Design review of a minibinder against a bacterial aspartyl protease

The target is a bacterial aspartyl protease, or possibly one domain of it.

Target sequence: MGLTFVSITISNPADPDKKTTVDCLIDSGAVYSVIPKRILNNLKIKPEETRQFTLANGEKMKRAVGIARFQMNGKKGGTPVVFGEKKDSDLLGATALEAMGMTFNPLTRELLPLLMIIG

Starting binder, 81 residues: ESEKRRMFRRLVSSDYTVEDLRKFKEKDPGLFNAAIRVAYRQGDKDMAQRVLNALNIAYKEGIVDKEDYEEQKKSLEKLLQ

Folding the sequences together gives this model.
């Protein structure tokens, strides 16, 4: 039995004192994290662009993307975030994990340190 | 254990009543899609079948609309092949 959902703290990099905690499914197969647009709007995180995403089942969707600061277990990092619609799962994706110096093993469902090489 | 984690575990373990499924959908509209994502990432056909069973019940009881049902069912059936 391993992790499925984790509690993460989201903030706007421009105003890090305003924070919201979101319960997210860990999915390292997703490139970007997905957070409810209601929460991102309340944090005053602005959409920077719209991107098309291909889901694991081959279907496509379009969503707004912005930049958020993620924190979990004393680790932090700034990363792109998808503005989630109501039907979307709240997801903690690969880029956020990497920005916080972590990776996730989907078979054992464990968070592990990410070895980062400078150069 | 967070409420989302408990609802997810109950969904994928077939541990629910119809009333539970209705509450799951109200509290986390993305729960079925989350379960489908996990089943796909793990290649877990047993989980996919349990989620499909729950989805069929939810559709029969009017908890999930036809458009979502057909989309989610198609995804689960592709994995089950």
């Amino acid at each position: 039995m391993g992790l499925t959902f984790v509690s993460i703290t989201i903030s706007n990099p421009a105003d890090p004192d305003k924070k919201t905690t979101v319960d997210c499914l860990i999915d390292s197969g997703a490139v970007y994290s997905v957070i409810p647009k209601r929460i991102l709007n309340n944090l005053k995180i602005k959409p920077e662009e719209t991107r098309q995403f291909t889901l694991a089942n081959g279907e496509k969707m379009k969503r707004a993307v912005g930049i958020a600061r993620f924190q979990m277990n004393g680790k932090k990092g700034g990363t792109p975030v998808v503005f989630g619609e109501k039907k979307d799962s709240d997801l903690l994706g690969a880029t956020a994990l990497e920005a916080m110096g972590m990776t996730f093993n989907p078979l054992t469902r464990e968070l592990l340190p990410l070895l980062m090489i400078i150069g | 254990e967070s409420e989302k984690r408990r609802m997810f575990r109950r969904l994928v373990s077939s541990d629910y009543t119809v009333e539970d499924l209705r509450k799951f959908k109200e509290k986390d509209p993305g729960l079925f899609n989350a379960a489908i994502r996990v089943a796909y990432r793990q290649g877990d056909k047993d989980m996919a079948q349990r989620v499909l069973n729950a989805l069929n019940i939810a559709y029969k009881e009017g908890i999930v609309d036809k458009e979502d049902y057909e989309e989610q069912k198609k995804s689960l059936e592709k994995l089950l092949q």

The target site combines strand residues, including F5, D23, L25 and E59, with loops carrying D27, A56, N57 and K86 through L91. It offers both nonpolar and charged side chains, which the binder approaches mainly through helices 1, 3 and 5. All structures and shifts in binding described here are computed predictions, with no measurement to confirm them. Each mutant is made from the best design so far and compared with it.

1. R37I makes the binder more likely to bind, by the model, and is carried forward. The arginine in helix 3 forms a salt bridge with target D27 and lies against target L91. Isoleucine gives up the bridge but touches both L25 and L91, suggesting that this leucine patch suits a branched hydrocarbon. Elsewhere, binder R41 gains contact with target A56 and binder K78 hydrogen-bonds to the backbone of target N57, while binder S2 loses its bond to target D23.

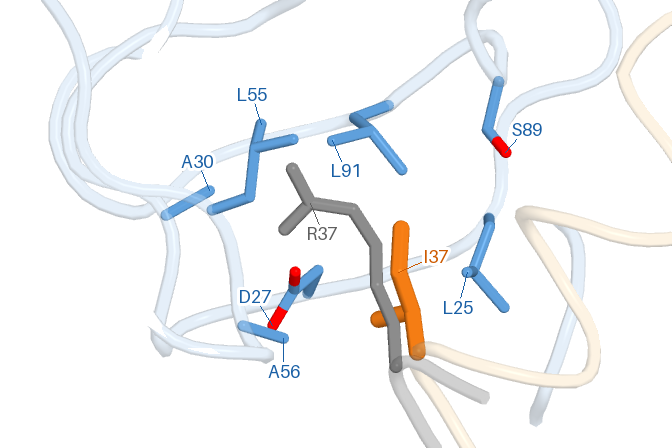
R37I near target L25, D27 and L91, with the old side chain in gray, the new one in orange and target residues in blue. The close-ups each come from a single predicted structure, whose polar contacts are dashed; the text goes by what most predictions agree on, which may be fewer bonds.

2. With I37W, the modelled interaction gets much weaker. Isoleucine rests against target L25 and L91, whereas the tryptophan mutant cannot be placed reliably on the target. Its double ring is probably too large for the space.

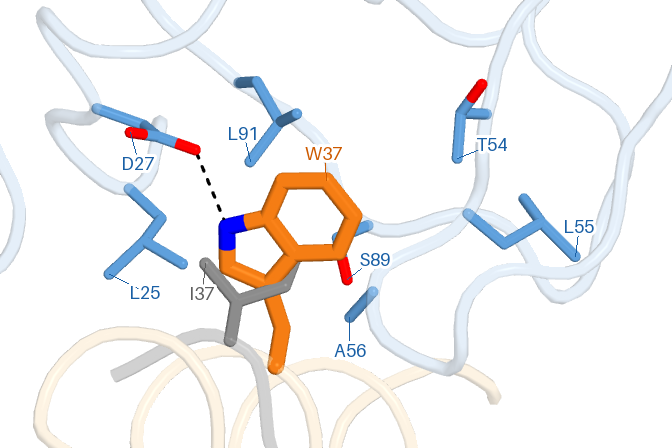
I37W beside target L25, A56 and L91.

3. R5A, I37V and Y40F together strengthen the modelled interaction, and all three are carried forward. Position 5 in helix 1 still touches target F5, and the ring at 40 in helix 3 still meets target A56 and N57 without its hydroxyl. Valine at 37 keeps target L25 but trades L91 for A56. A backbone hydrogen bond to target S89 moves from binder G30 to N33. This mutant alone cannot show which change helps.

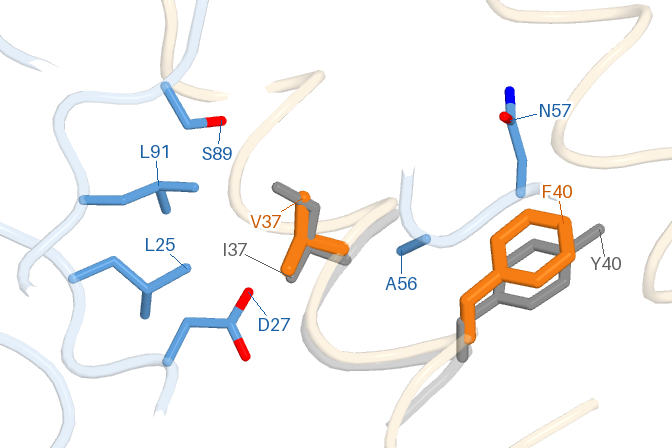
I37V and Y40F with target L25, A56, N57 and L91.

4. Combining G30Y, V37I and M47H leaves the binder far less likely to bind, by the model. Beforehand, binder G30 in helix 3 grazes the target's K86 to S89 loop, V37 meets target L25 and A56, and M47 in helix 4 brushes target M1. The mutant has no dependable bound arrangement. Tyrosine may crowd the loop, but the three effects are not separated.

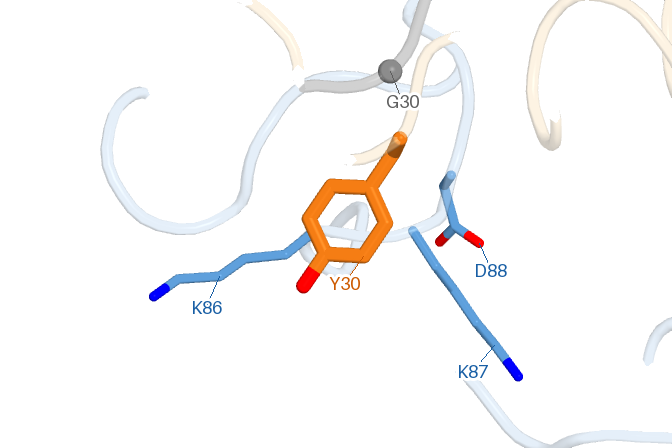
G30Y next to target K86, K87 and D88.

5. K4Q greatly weakens the modelled interaction. The lysine in helix 1 lies against target F5 and D23, hydrogen-bonds to the D23 backbone and forms a salt bridge with target D90. With glutamine, which is shorter and neutral, the predicted complex becomes uncertain. Lysine's charge and reach probably both matter.

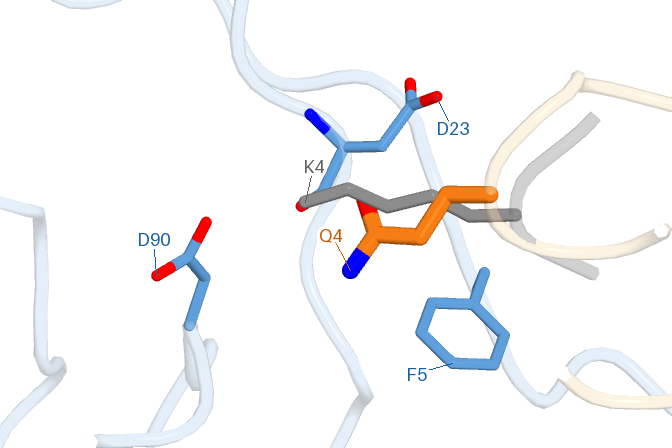
K4Q among target F5, D23 and D90.

6. The N33W mutant is less likely to bind, by the model. Asparagine in helix 3 hydrogen-bonds to the backbone of target K87, and its own backbone bonds to target S89. Tryptophan loses both bonds and only skims target N57, K87 and S89, so a small polar residue seems better suited to this loop.

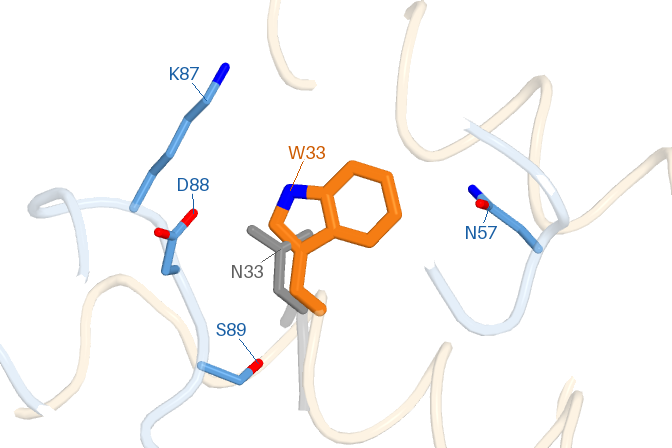
N33W alongside target N57, K87 and S89.

7. After A34I, the modelled interaction is much weaker. This helix 3 position keeps its backbone hydrogen bond to target S89 and adds contact with target F5 and S89, while binder K78 loses its bond to the target N57 backbone. These contacts do not readily explain so large a drop, although the extra bulk may shift how the helix sits.

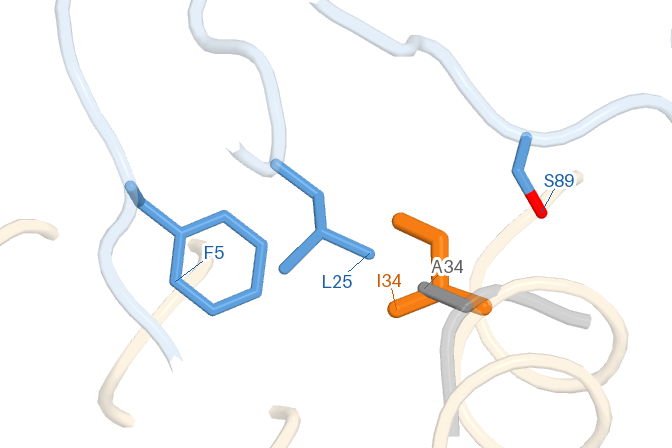
A34I with target F5, L25 and S89.

8. F8L, V38L and S75T together make binding far less likely, by the model. In the best design so far, F8 in helix 1 covers target T4 and F5, V38 in helix 3 meets target L25, and S75 in helix 5 touches and hydrogen-bonds to target N57. The changes are chemically mild, yet no convincing complex emerges. Shape may matter closely at one or more of these positions.

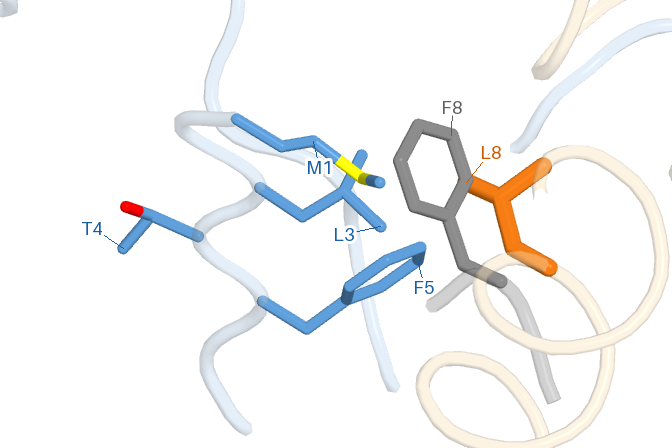
F8L near target M1, L3, T4 and F5.

9. K74R leaves the modelled interaction about the same and is not kept. The lysine in helix 5 has no lasting target contact, while arginine forms a salt bridge with target E59. Binder V37 also gains contact with target D27, but binder E71 comes close to the like-charged E59, which may offset the gains.

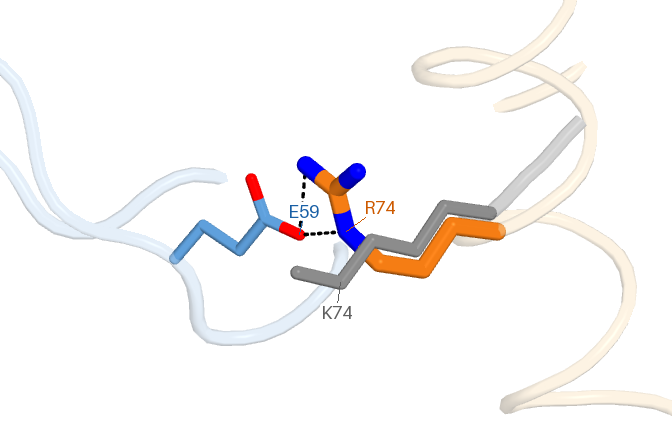
K74R and target E59.

10. With K4M, A34N and F40V, the binder is much less likely to bind, by the model. No reliable placement remains to compare with the original contacts: K4 with target F5, D23 and D90, A34 with target S89, and F40 with target A56 and N57. Losing the lysine's charge is a plausible cause, given K4Q, but the larger residue at 34 and the missing ring at 40 could also contribute.

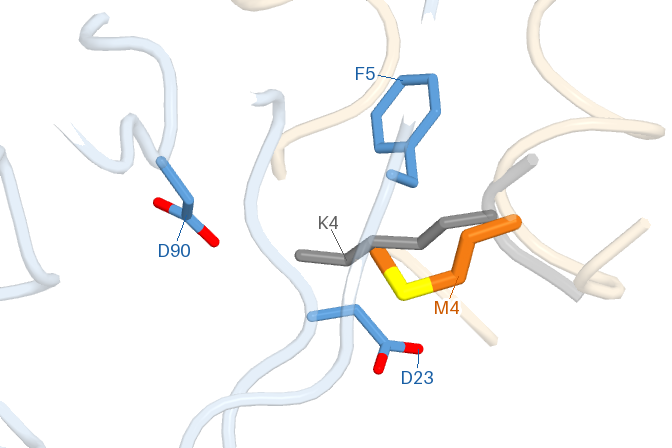
K4M beside target F5, D23 and D90.

11. Q42Y makes no appreciable difference to the modelled interaction, so glutamine stays. From helix 3, it has only a glancing contact with target R109. Tyrosine lies against target P106 and R109 and hydrogen-bonds to the P106 backbone. The added contacts bring no evident benefit, perhaps because they sit at the edge of the site.

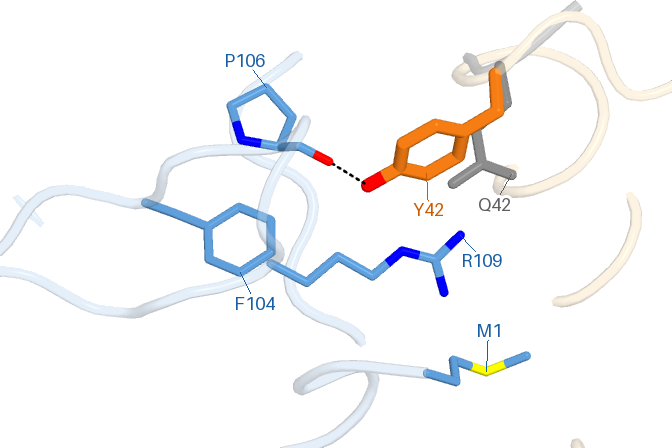
Q42Y near target P106 and R109.

12. The modelled interaction gets far weaker with K4Y. As with glutamine, the binder's position on the target becomes uncertain. Tyrosine offers a large surface and a hydroxyl but cannot replace the salt bridge to target D90, which supports the inference that position 4 needs a slender, positive side chain.

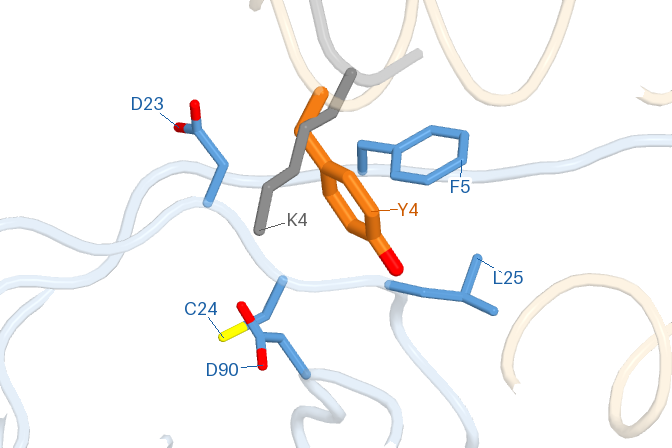
K4Y among target F5, D23, L25 and D90.

13. V37I on its own makes binding more likely, by the model, and is carried forward. Isoleucine keeps valine's contacts with target L25 and A56 and also reaches L91, probably filling the patch better. The backbone bond to target S89 returns from binder N33 to G30. This suggests that mutant 3 owes its gain to R5A, Y40F or both, and mutant 4 its loss to G30Y, M47H or both.

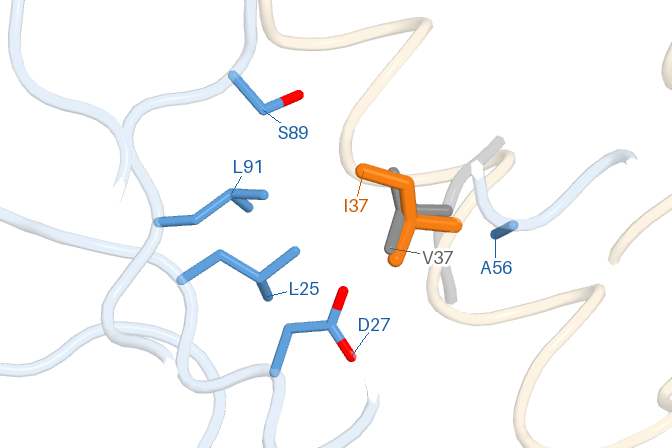
V37I with target L25, A56 and L91.

14. D68F weakens the modelled interaction. Aspartate in helix 5 forms a salt bridge with target K87, while phenylalanine finds no stable partner. Binder N33 also exchanges its hydrogen bond to the K87 backbone for one to target S89. The looser hold on K87 is the likely cost.

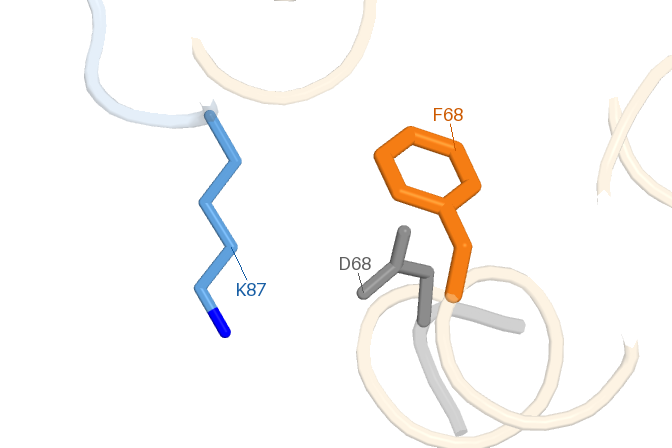
D68F beside target K87.

15. D68R makes the binder far less likely to bind, by the model. Arginine touches target K87 and hydrogen-bonds to its backbone, but replaces a salt bridge with two neighbouring positive charges. Binder I37 also loses contact with target A56. Repulsion could explain why reversing the charge costs more than removing it.

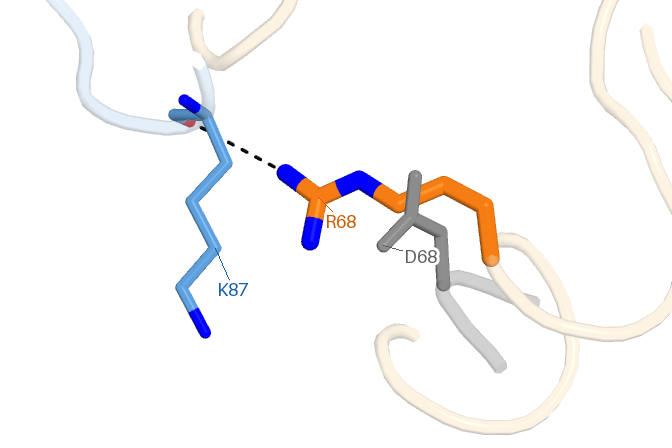
D68R next to target K87.

16. With K25E, the modelled interaction gets stronger, and the change is kept. The lysine in helix 2 makes no persistent target contact, whereas glutamate forms a salt bridge with target K87. Binder D68 keeps its own bridge, so the gain probably comes from giving K87 a second acidic partner.

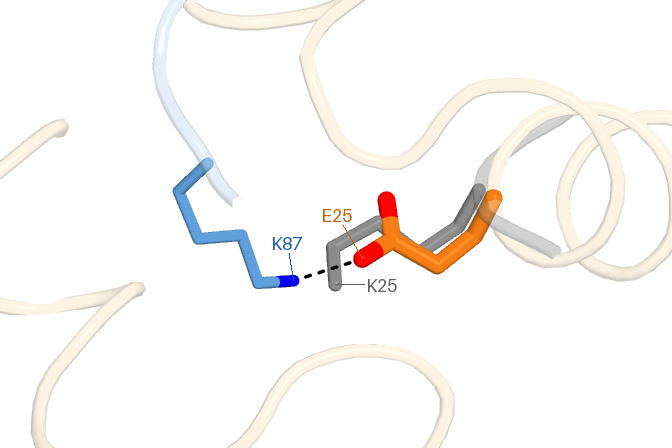
K25E and target K87.

17. F8W lowers the likelihood of binding, by the model, so phenylalanine stays. Tryptophan in helix 1 keeps the contacts with target T4 and F5 and adds target M1. The contacts do not explain the decline, though the larger ring may fit less comfortably.

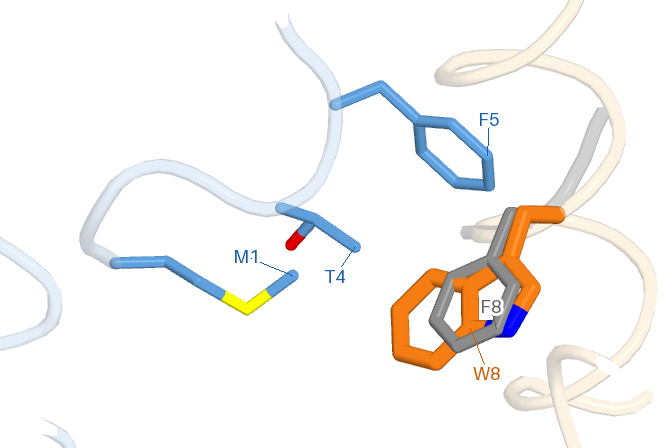
F8W near target M1, T4 and F5.

The best design overall is mutant 16, which differs from the start by R5A, K25E, R37I and Y40F. By the model, it is far more likely to bind than the starting binder, and its interface is predicted with confidence.

Final sequence: ESEKARMFRRLVSSDYTVEDLRKFEEKDPGLFNAAIIVAFRQGDKDMAQRVLNALNIAYKEGIVDKEDYEEQKKSLEKLLQ

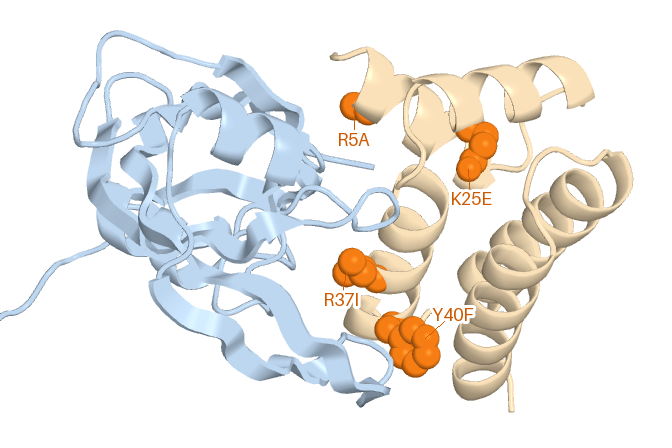
The whole final complex, with the target in pale blue, the binder in pale orange and the side chains that differ from the start as orange spheres.

The predictions favor a binder that sets a closely fitted nonpolar face of helix 3 against the target. Isoleucine is the best of the residues tried at 37, spanning target L25, A56 and L91. Beside it, binder V38 meets target L25, the ring of F40 covers target A56 and N57, and R41 pairs with target D27. On helix 1, phenylalanine at 8 is preferred over tryptophan against target T4 and F5.

Around that face, the predictions favor matched charges: lysine at binder position 4 for target D23 and D90, and acidic residues at 25 and 68 for target K87. Small residues appear to suit binder positions 30, 33 and 34, where glycine, asparagine and alanine hydrogen-bond to the target's K87 to S89 loop, although G30 is never changed alone. The changes to avoid are replacing K4 with a neutral residue, removing or reversing the charge at 68, adding bulk at 33 or 34, and placing tryptophan at 37. Extra contacts from 42 and 74 bring no clear predicted gain.